# Antibody Fv edits against a cyanobacterial gamma-glutamylcyclotransferase

The target is gamma-glutamylcyclotransferase from Cyanophyceae.

Target sequence: MRVFVYGTLKPGERFHQSYCADRLTSAQPAIARGQLFHLSLCGYPAMIVGDRQVRGFLLSFTEPSILSNLDWLEDYDPNSSPELNDYNRQEIEVFDTDGNSLGQAWAYIMNPERVRANGGIDLIDGWWEGNKY

Starting Fv, numbered sequentially along each chain: VH: EVKLVESGGGLVQPGGSLKLSCATSGFTLSRSNMYWVRQNSEKRLEWVAFIKPGPSSIFYADIVKGRFTISRDNAKNTLYLQMSRLKSEDTAMYYCTRYDKSLDSETLELNLKGDWGQGTLVTVSA VL: DIQMTQTTSSLSASLGDRVTISCRASQDIKNPLNWYQQKPDGTVKLLIFYASSRASGVPSRFSGSGSGTDYSLTISNLEQEDIATYFCQQDRTRPYTFGGGTKLEIL

Co-folded model of the target and the binder:
Amino acid sequence: MRVFVYGTLKPGERFHQSYCADRLTSAQPAIARGQLFHLSLCGYPAMIVGDRQVRGFLLSFTEPSILSNLDWLEDYDPNSSPELNDYNRQEIEVFDTDGNSLGQAWAYIMNPERVRANGGIDLIDGWWEGNKY
Amino acid sequence: EVKLVESGGGLVQPGGSLKLSCATSGFTLSRSNMYWVRQNSEKRLEWVAFIKPGPSSIFYADIVKGRFTISRDNAKNTLYLQMSRLKSEDTAMYYCTRYDKSLDSETLELNLKGDWGQGTLVTVSA
Amino acid sequence: DIQMTQTTSSLSASLGDRVTISCRASQDIKNPLNWYQQKPDGTVKLLIFYASSRASGVPSRFSGSGSGTDYSLTISNLEQEDIATYFCQQDRTRPYTFGGGTKLEIL
């Protein structure tokens, strides 16, 4: 089970050690297609569907149950209508830093209208740092 | 120290209106998930409404949808529940609650901040 | 909606006992389950979240367990201050529903 992370779950960010570090089989730099924002009204990032580059990490786990833990942490309700969730989990293609496909991974994606409503600040370089905000 | 103090409860006739307030301190209201939860005379707990950070994430229980409005004033650190068209089944103790998942800064463990206020009683009676 | 059932509405015990309070979900909730303590004065405190994690400041004599549909709160070495009503709540799926409560009493 593999997850693309771009925010608080990245290595060196706030929640990585608590949720990720003891359960990983690998972590590698990765790129996904999309657009990345800092949500000024919320204090955390969001990725939307798009054509630019979002820089993050591909995390691999041995236990498929970690996905339920991440859903809880991200406050994603799989039984809600998607418009009621802040984030919705979907599979996306991820790439290594050389542009080679690494295949599909799970990611938490926000609706663009919700990003705007939450004061989204465009992160043009596709990289979020928790200590910057 | 986190504090949640509800007020504005009272006796009201069916069809009436009340506005509940929850004064908050010890945390950043604008970045918190906040709920109203009620407990009826049979001691049954049910959530009523919640509001997430930012202006776009408000959710209501079906039985109050269209009659109740949750809101907050971040400058005053106050959460509100505007209740209208009240029914006898709305009689309950109303609690303001915090529901934030966070990393504990001292232990570095995941935590749930689930603070509750003392409640304010709403009685809907003819 | 996910129904949460606490079939035991009242439980009697003595100081120093080990007691177990049960909670069943109407479907697999995969661990998002919280336990709350409501004192007789109405004060409510979070004890356990995510089935087994203790909230900050909660004594180690409180422990949570379970998975799937079946969850339990265990109080070891019962103390006078533990006399309360205990509620479970699932936070897997909105609406986040509560059990009916289990009142713990001394006989």

All structures and binding outcomes here are predictions, with no measured affinities behind them.

Step 1. Heavy Leu108→Asn changed a CDR-H3 residue whose backbone hydrogen-bonded to target Ser18. Predicted binding stayed about the same, and the starting design was kept. The asparagine only grazed target Arg14 and Ser18, while heavy Leu110 gained packing on target Phe15, perhaps offsetting the lost bond.

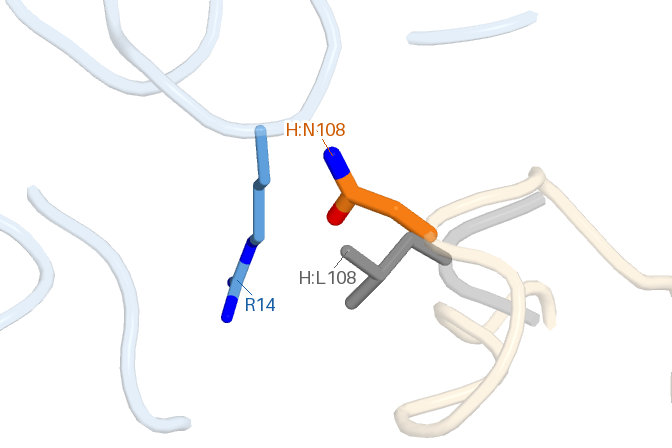
Heavy Leu108→Asn near target Arg14, with the old binder overlaid on the new pose (old side chain gray, new orange, target blue). Dashes in these pictures mark polar contacts in a single prediction; the text goes by what most predictions agree on, which may be fewer bonds.

Step 2. Light Pro32→Thr replaced a CDR-L1 proline that packed against target Trp72. Binding was predicted to change little, so the edit was not adopted. Threonine hardly reached the tryptophan, and light Asp91 lost its hydrogen bond to it. The contacts did not explain why these losses were tolerated.

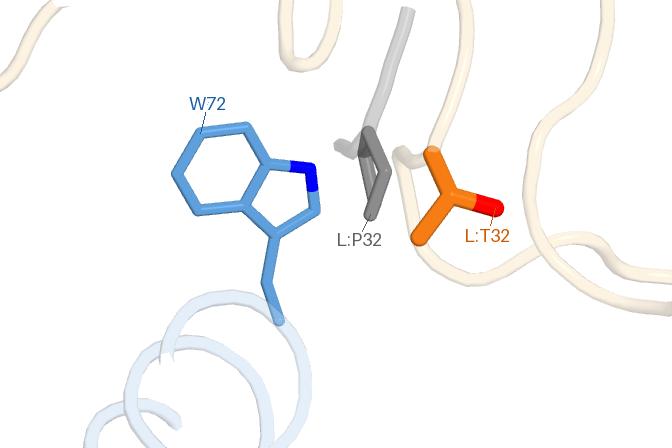
Light Pro32→Thr beside target Trp72.

Step 3. Heavy Ser56→His enlarged a CDR-H2 residue that brushed target Arg114 and Ala117. It made no real difference to predicted binding and was set aside. The histidine hydrogen-bonded to target Arg114 through its backbone, which suggested that the ring itself added little.

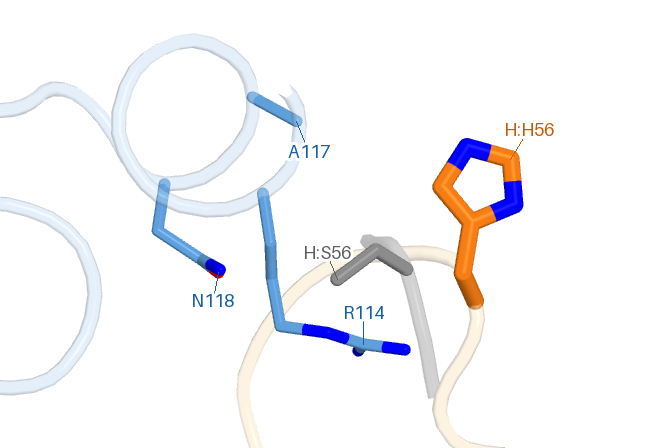
Heavy Ser56→His with target Arg114, Ala117 and Asn118.

Step 4. Heavy Ser57→Ala removed a CDR-H2 hydroxyl from a residue that hydrogen-bonded to target Arg114. The edit was predicted to strengthen binding and gave the best design so far. The pose shifted, and alanine packed on target Asp86. Heavy Phe50 met target Asp75, heavy Pro53 met target Tyr44, and heavy Gly54 formed a backbone-to-backbone hydrogen bond with target Leu41. Some packing on target Phe15, Tyr19 and Trp72 was lost. Releasing the serine's bond may have let CDR-H2 settle more closely.

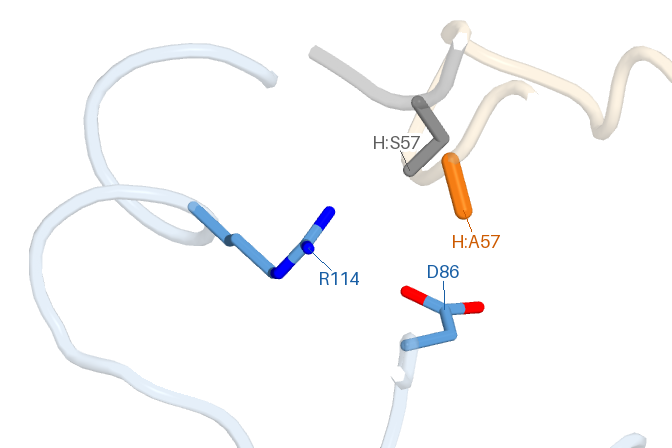
Heavy Ser57→Ala with target Asp86 and Arg114.

Step 5. Heavy Ser105→Asp and light Arg94→Thr were made together. The CDR-H3 serine had hydrogen-bonded to the backbone of target Lys10. The CDR-L3 arginine had bonded to target Asn85, to the backbone of target Asp75 and, through its own backbone, to target Asp77. The pair was predicted to weaken binding greatly and was discarded. Neither new residue held a steady contact. Removing a positive charge and adding a negative one probably suited this acidic site poorly, though the edits' effects could not be separated.

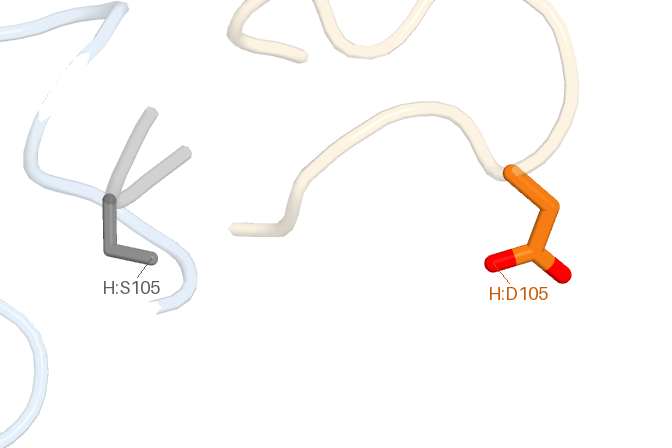
Heavy Ser105→Asp, with the old binder overlaid on the new pose and no target residue close enough to draw.

Step 6. Light Thr93→Ser removed a methyl group from a CDR-L3 residue in faint contact with target Asp77 and Asn79. Binding was predicted to weaken, and threonine stayed. Serine hydrogen-bonded to both residues, but heavy Phe50 and Ala57 lost their packing on target Asp75 and Asp86. The new bonds may have come at the expense of the CDR-H2 fit.

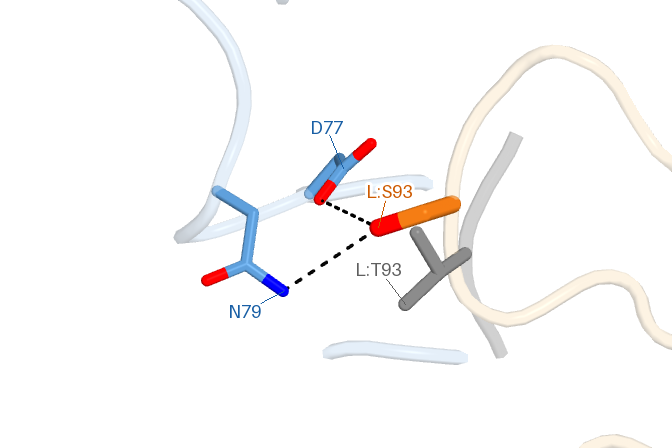
Light Thr93→Ser with target Asp77 and Asn79.

Step 7. Heavy Leu108→Asn was tried again, now with heavy Ala57 present and the leucine packing on target Ala21. This time it was predicted to improve binding, and the variant became the best design so far. Asparagine merely skimmed target Ser18, but the pose moved. Heavy Lys52 gained a hydrogen bond to the backbone of target Glu74 and packing on target Asp75, and the heavy Pro55 backbone bonded to target Asn118. The benefit seemed indirect and dependent on the earlier edit.

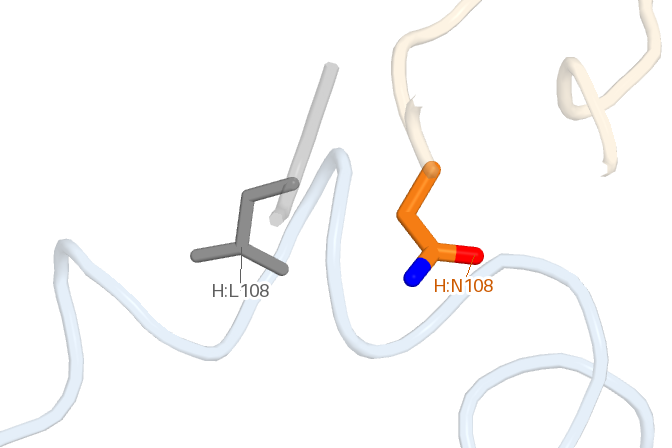
Heavy Leu108→Asn, with the old binder overlaid on the new pose and no target residue within drawing range.

Step 8. Light Pro32→Thr was repeated on this design, where the proline still lay against target Trp72. It was predicted to impair binding severely and was dropped. Threonine again made only slight contact, and heavy Arg31, Phe50 and Lys52 lost interactions with target Gly43, Asp75 and Glu74, respectively. The shifted pose may have relied on the rigid proline more than the starting pose did.

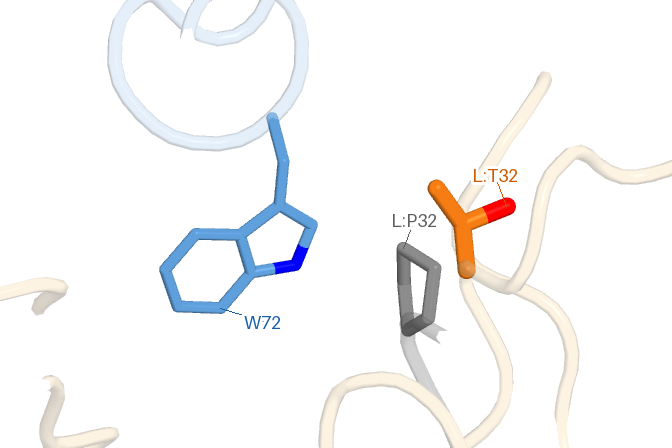
Light Pro32→Thr next to target Trp72.

Step 9. Heavy Gly54→Leu added a side chain in CDR-H2, where glycine now only grazed target Leu41, Cys42 and Asn118. With predicted binding essentially unchanged, glycine was retained. The pose shifted, leaving leucine loosely beside target Arg114, Ala117 and Asn118. Heavy Arg31 traded target Cys42 and Gly43 for Leu41, and such exchanges apparently balanced out.

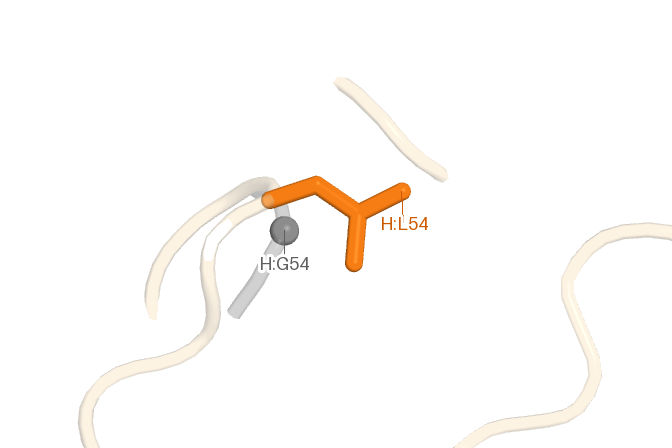
Heavy Gly54→Leu, with the old binder overlaid on the new pose and no target residue near enough to show.

Step 10. Heavy Ile58→Pro altered a CDR-H2 residue with no lasting target contact. Predicted binding weakened sharply, and the edit was rejected. Proline made no steady contact either, while heavy Arg31 and Phe50 lost their packing. Because proline restricts the backbone and lacks an amide hydrogen, it may have distorted the support for the loop.

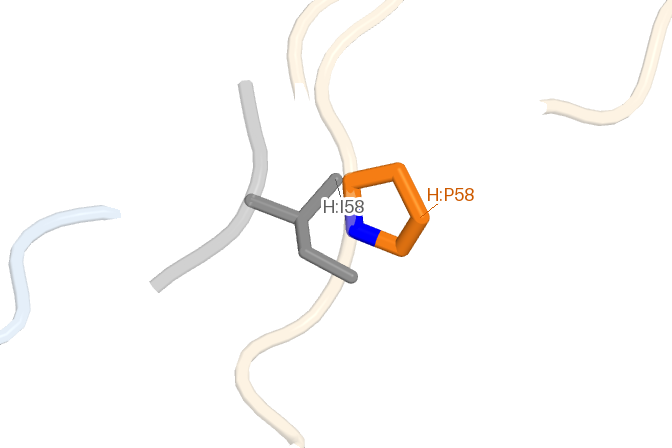
Heavy Ile58→Pro, with no target residue close enough to draw.

Step 11. Heavy Lys52→His replaced the CDR-H2 lysine that packed on and formed salt bridges with target Asp75 and Asp86, and bonded to the backbone of target Glu74. This was predicted to impair binding greatly, so lysine stayed. The variant could not be placed reliably on the target, leaving its contacts unknown. Histidine, shorter and mostly uncharged, probably could not bridge the aspartates.

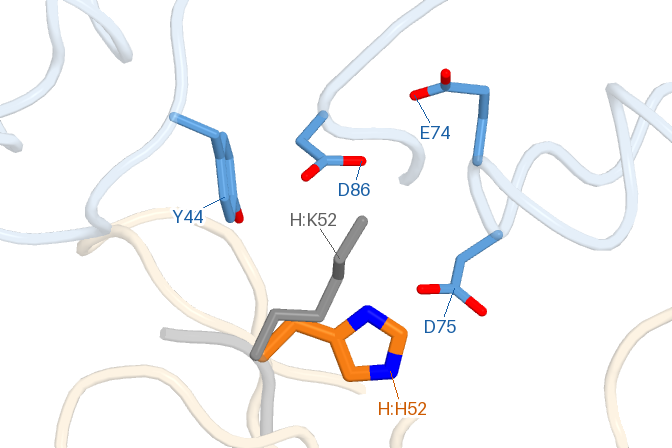
Heavy Lys52→His overlaid on the earlier design's pose, with target Tyr44, Glu74, Asp75 and Asp86.

Step 12. Heavy Leu103→Val and heavy Glu109→Lys were combined in CDR-H3. The leucine had packed on target Arg14, and the glutamate had brushed target Ser18. Together they were predicted to strengthen binding, giving a new best design so far. Valine packed on target Phe15, while lysine remained at the fringe of target Ser18. A better hydrophobic fit or a more positive charge could have helped, but neither edit was tested alone.

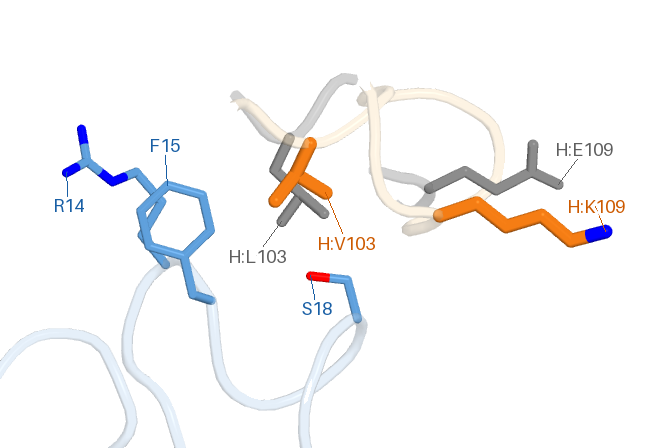
Heavy Leu103→Val and Glu109→Lys with target Arg14, Phe15 and Ser18.

Step 13. Heavy Lys52→Ser shortened the residue that still linked target Glu74, Asp75 and Asp86. Binding was predicted to weaken greatly, and the edit was not kept. Serine scarcely reached target Asp86, the salt bridges vanished, and heavy Arg31, Phe50 and Pro53 lost packing. As with histidine, the likely cause was the loss of both reach and charge.

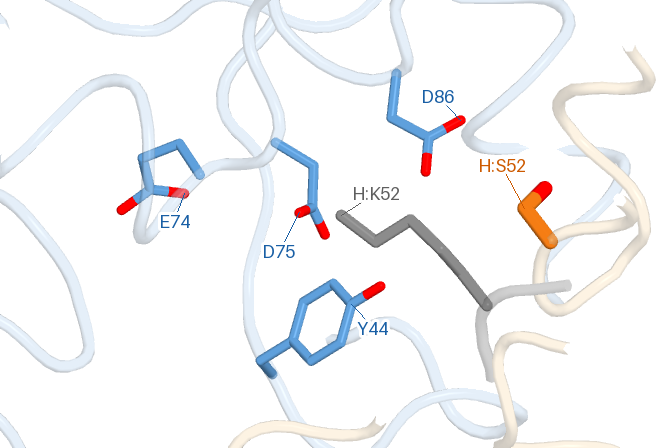
Heavy Lys52→Ser with target Tyr44, Glu74, Asp75 and Asp86.

Step 14. Heavy Ser56→Leu was paired with heavy Lys101→Tyr. The serine had hydrogen-bonded to target Tyr44 and Asp86, and through its backbone to target Arg114. The CDR-H3 lysine had formed a salt bridge with target Asp75, packed on target Trp72 and Leu73, and bonded to the Trp72 backbone. The combination was predicted to impair binding heavily and was abandoned. Leucine packed on target Arg114 and Ala117, and tyrosine on target Phe15 and Trp72. This packing apparently could not replace the polar bonds, although each edit's share was unknown.

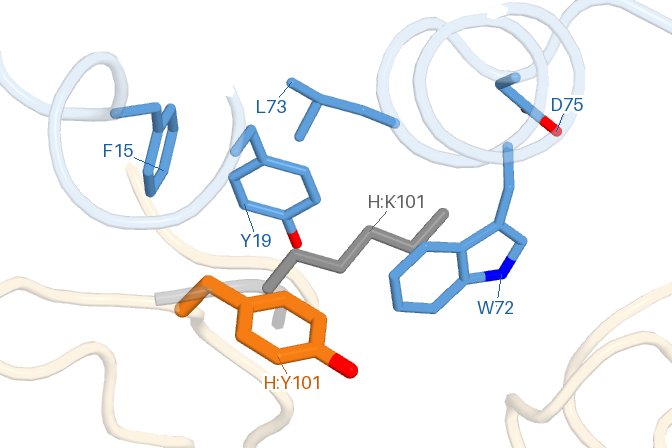
Heavy Lys101→Tyr with target Phe15, Tyr19, Trp72, Leu73 and Asp75.

Step 15. Light Arg94→Gln neutralized the residue that lay along target Asp77 and hydrogen-bonded to it, to target Asn85 and to the backbone of target Asp75. A large weakening of binding was predicted, and arginine was retained. Glutamine kept only faint contact with target Asp77, and heavy Lys52 lost its packing on target Asp86. Arginine's length, charge and hydrogen-bond donors probably all suited this loop, consistent with step 5.

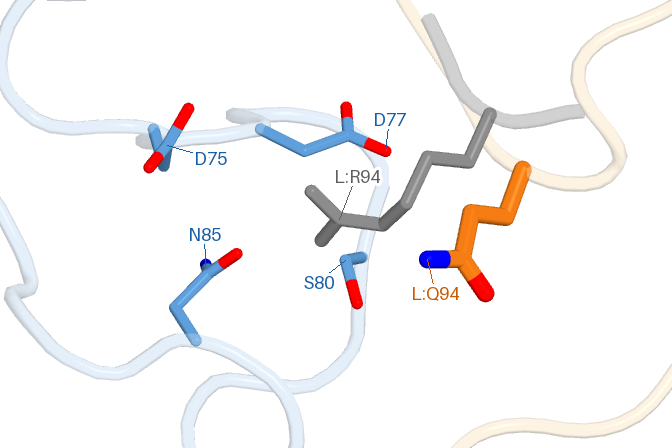
Light Arg94→Gln with target Asp75, Asp77, Ser80 and Asn85.

The best design overall came from step 12 and carried heavy Ser57→Ala, Leu103→Val, Leu108→Asn and Glu109→Lys. It was predicted to bind far more strongly than the start, with a confidently modelled interface.

Final sequence: VH: EVKLVESGGGLVQPGGSLKLSCATSGFTLSRSNMYWVRQNSEKRLEWVAFIKPGPSAIFYADIVKGRFTISRDNAKNTLYLQMSRLKSEDTAMYYCTRYDKSVDSETNKLNLKGDWGQGTLVTVSA VL: DIQMTQTTSSLSASLGDRVTISCRASQDIKNPLNWYQQKPDGTVKLLIFYASSRASGVPSRFSGSGSGTDYSLTISNLEQEDIATYFCQQDRTRPYTFGGGTKLEIL

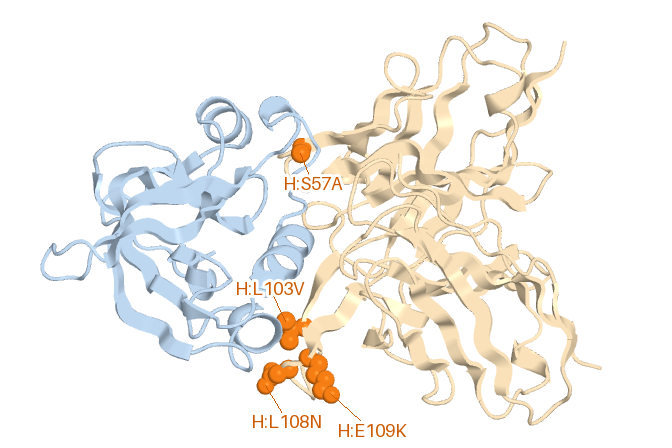
The final complex, with the target pale blue, the binder pale orange and side chains that differ from the start as orange spheres.

The predictions favored long, positively charged side chains facing the target's acidic loop residues Asp75, Asp77 and Asp86. Heavy Lys52 and light Arg94 had the clearest support, while heavy Lys101 was replaced only as part of a pair. Target Trp72 was best served by packing from heavy Leu110 and light Pro32, Phe49 and Tyr50, with a hydrogen bond from light Asp91. Heavy Val103 supplied a compact hydrophobic contact with target Phe15.

In CDR-H2, the favored arrangement had small residues: heavy Ala57 against target Asp86, and heavy Ser56 bonding to target Tyr44 and Asp86. Once heavy Ala57 was present, asparagine was preferred to leucine at heavy 108. The predictions argued against shortening or neutralizing the basic anchors, placing proline at heavy 58, trimming light Thr93 to serine, or exchanging light Pro32 for threonine in the later pose.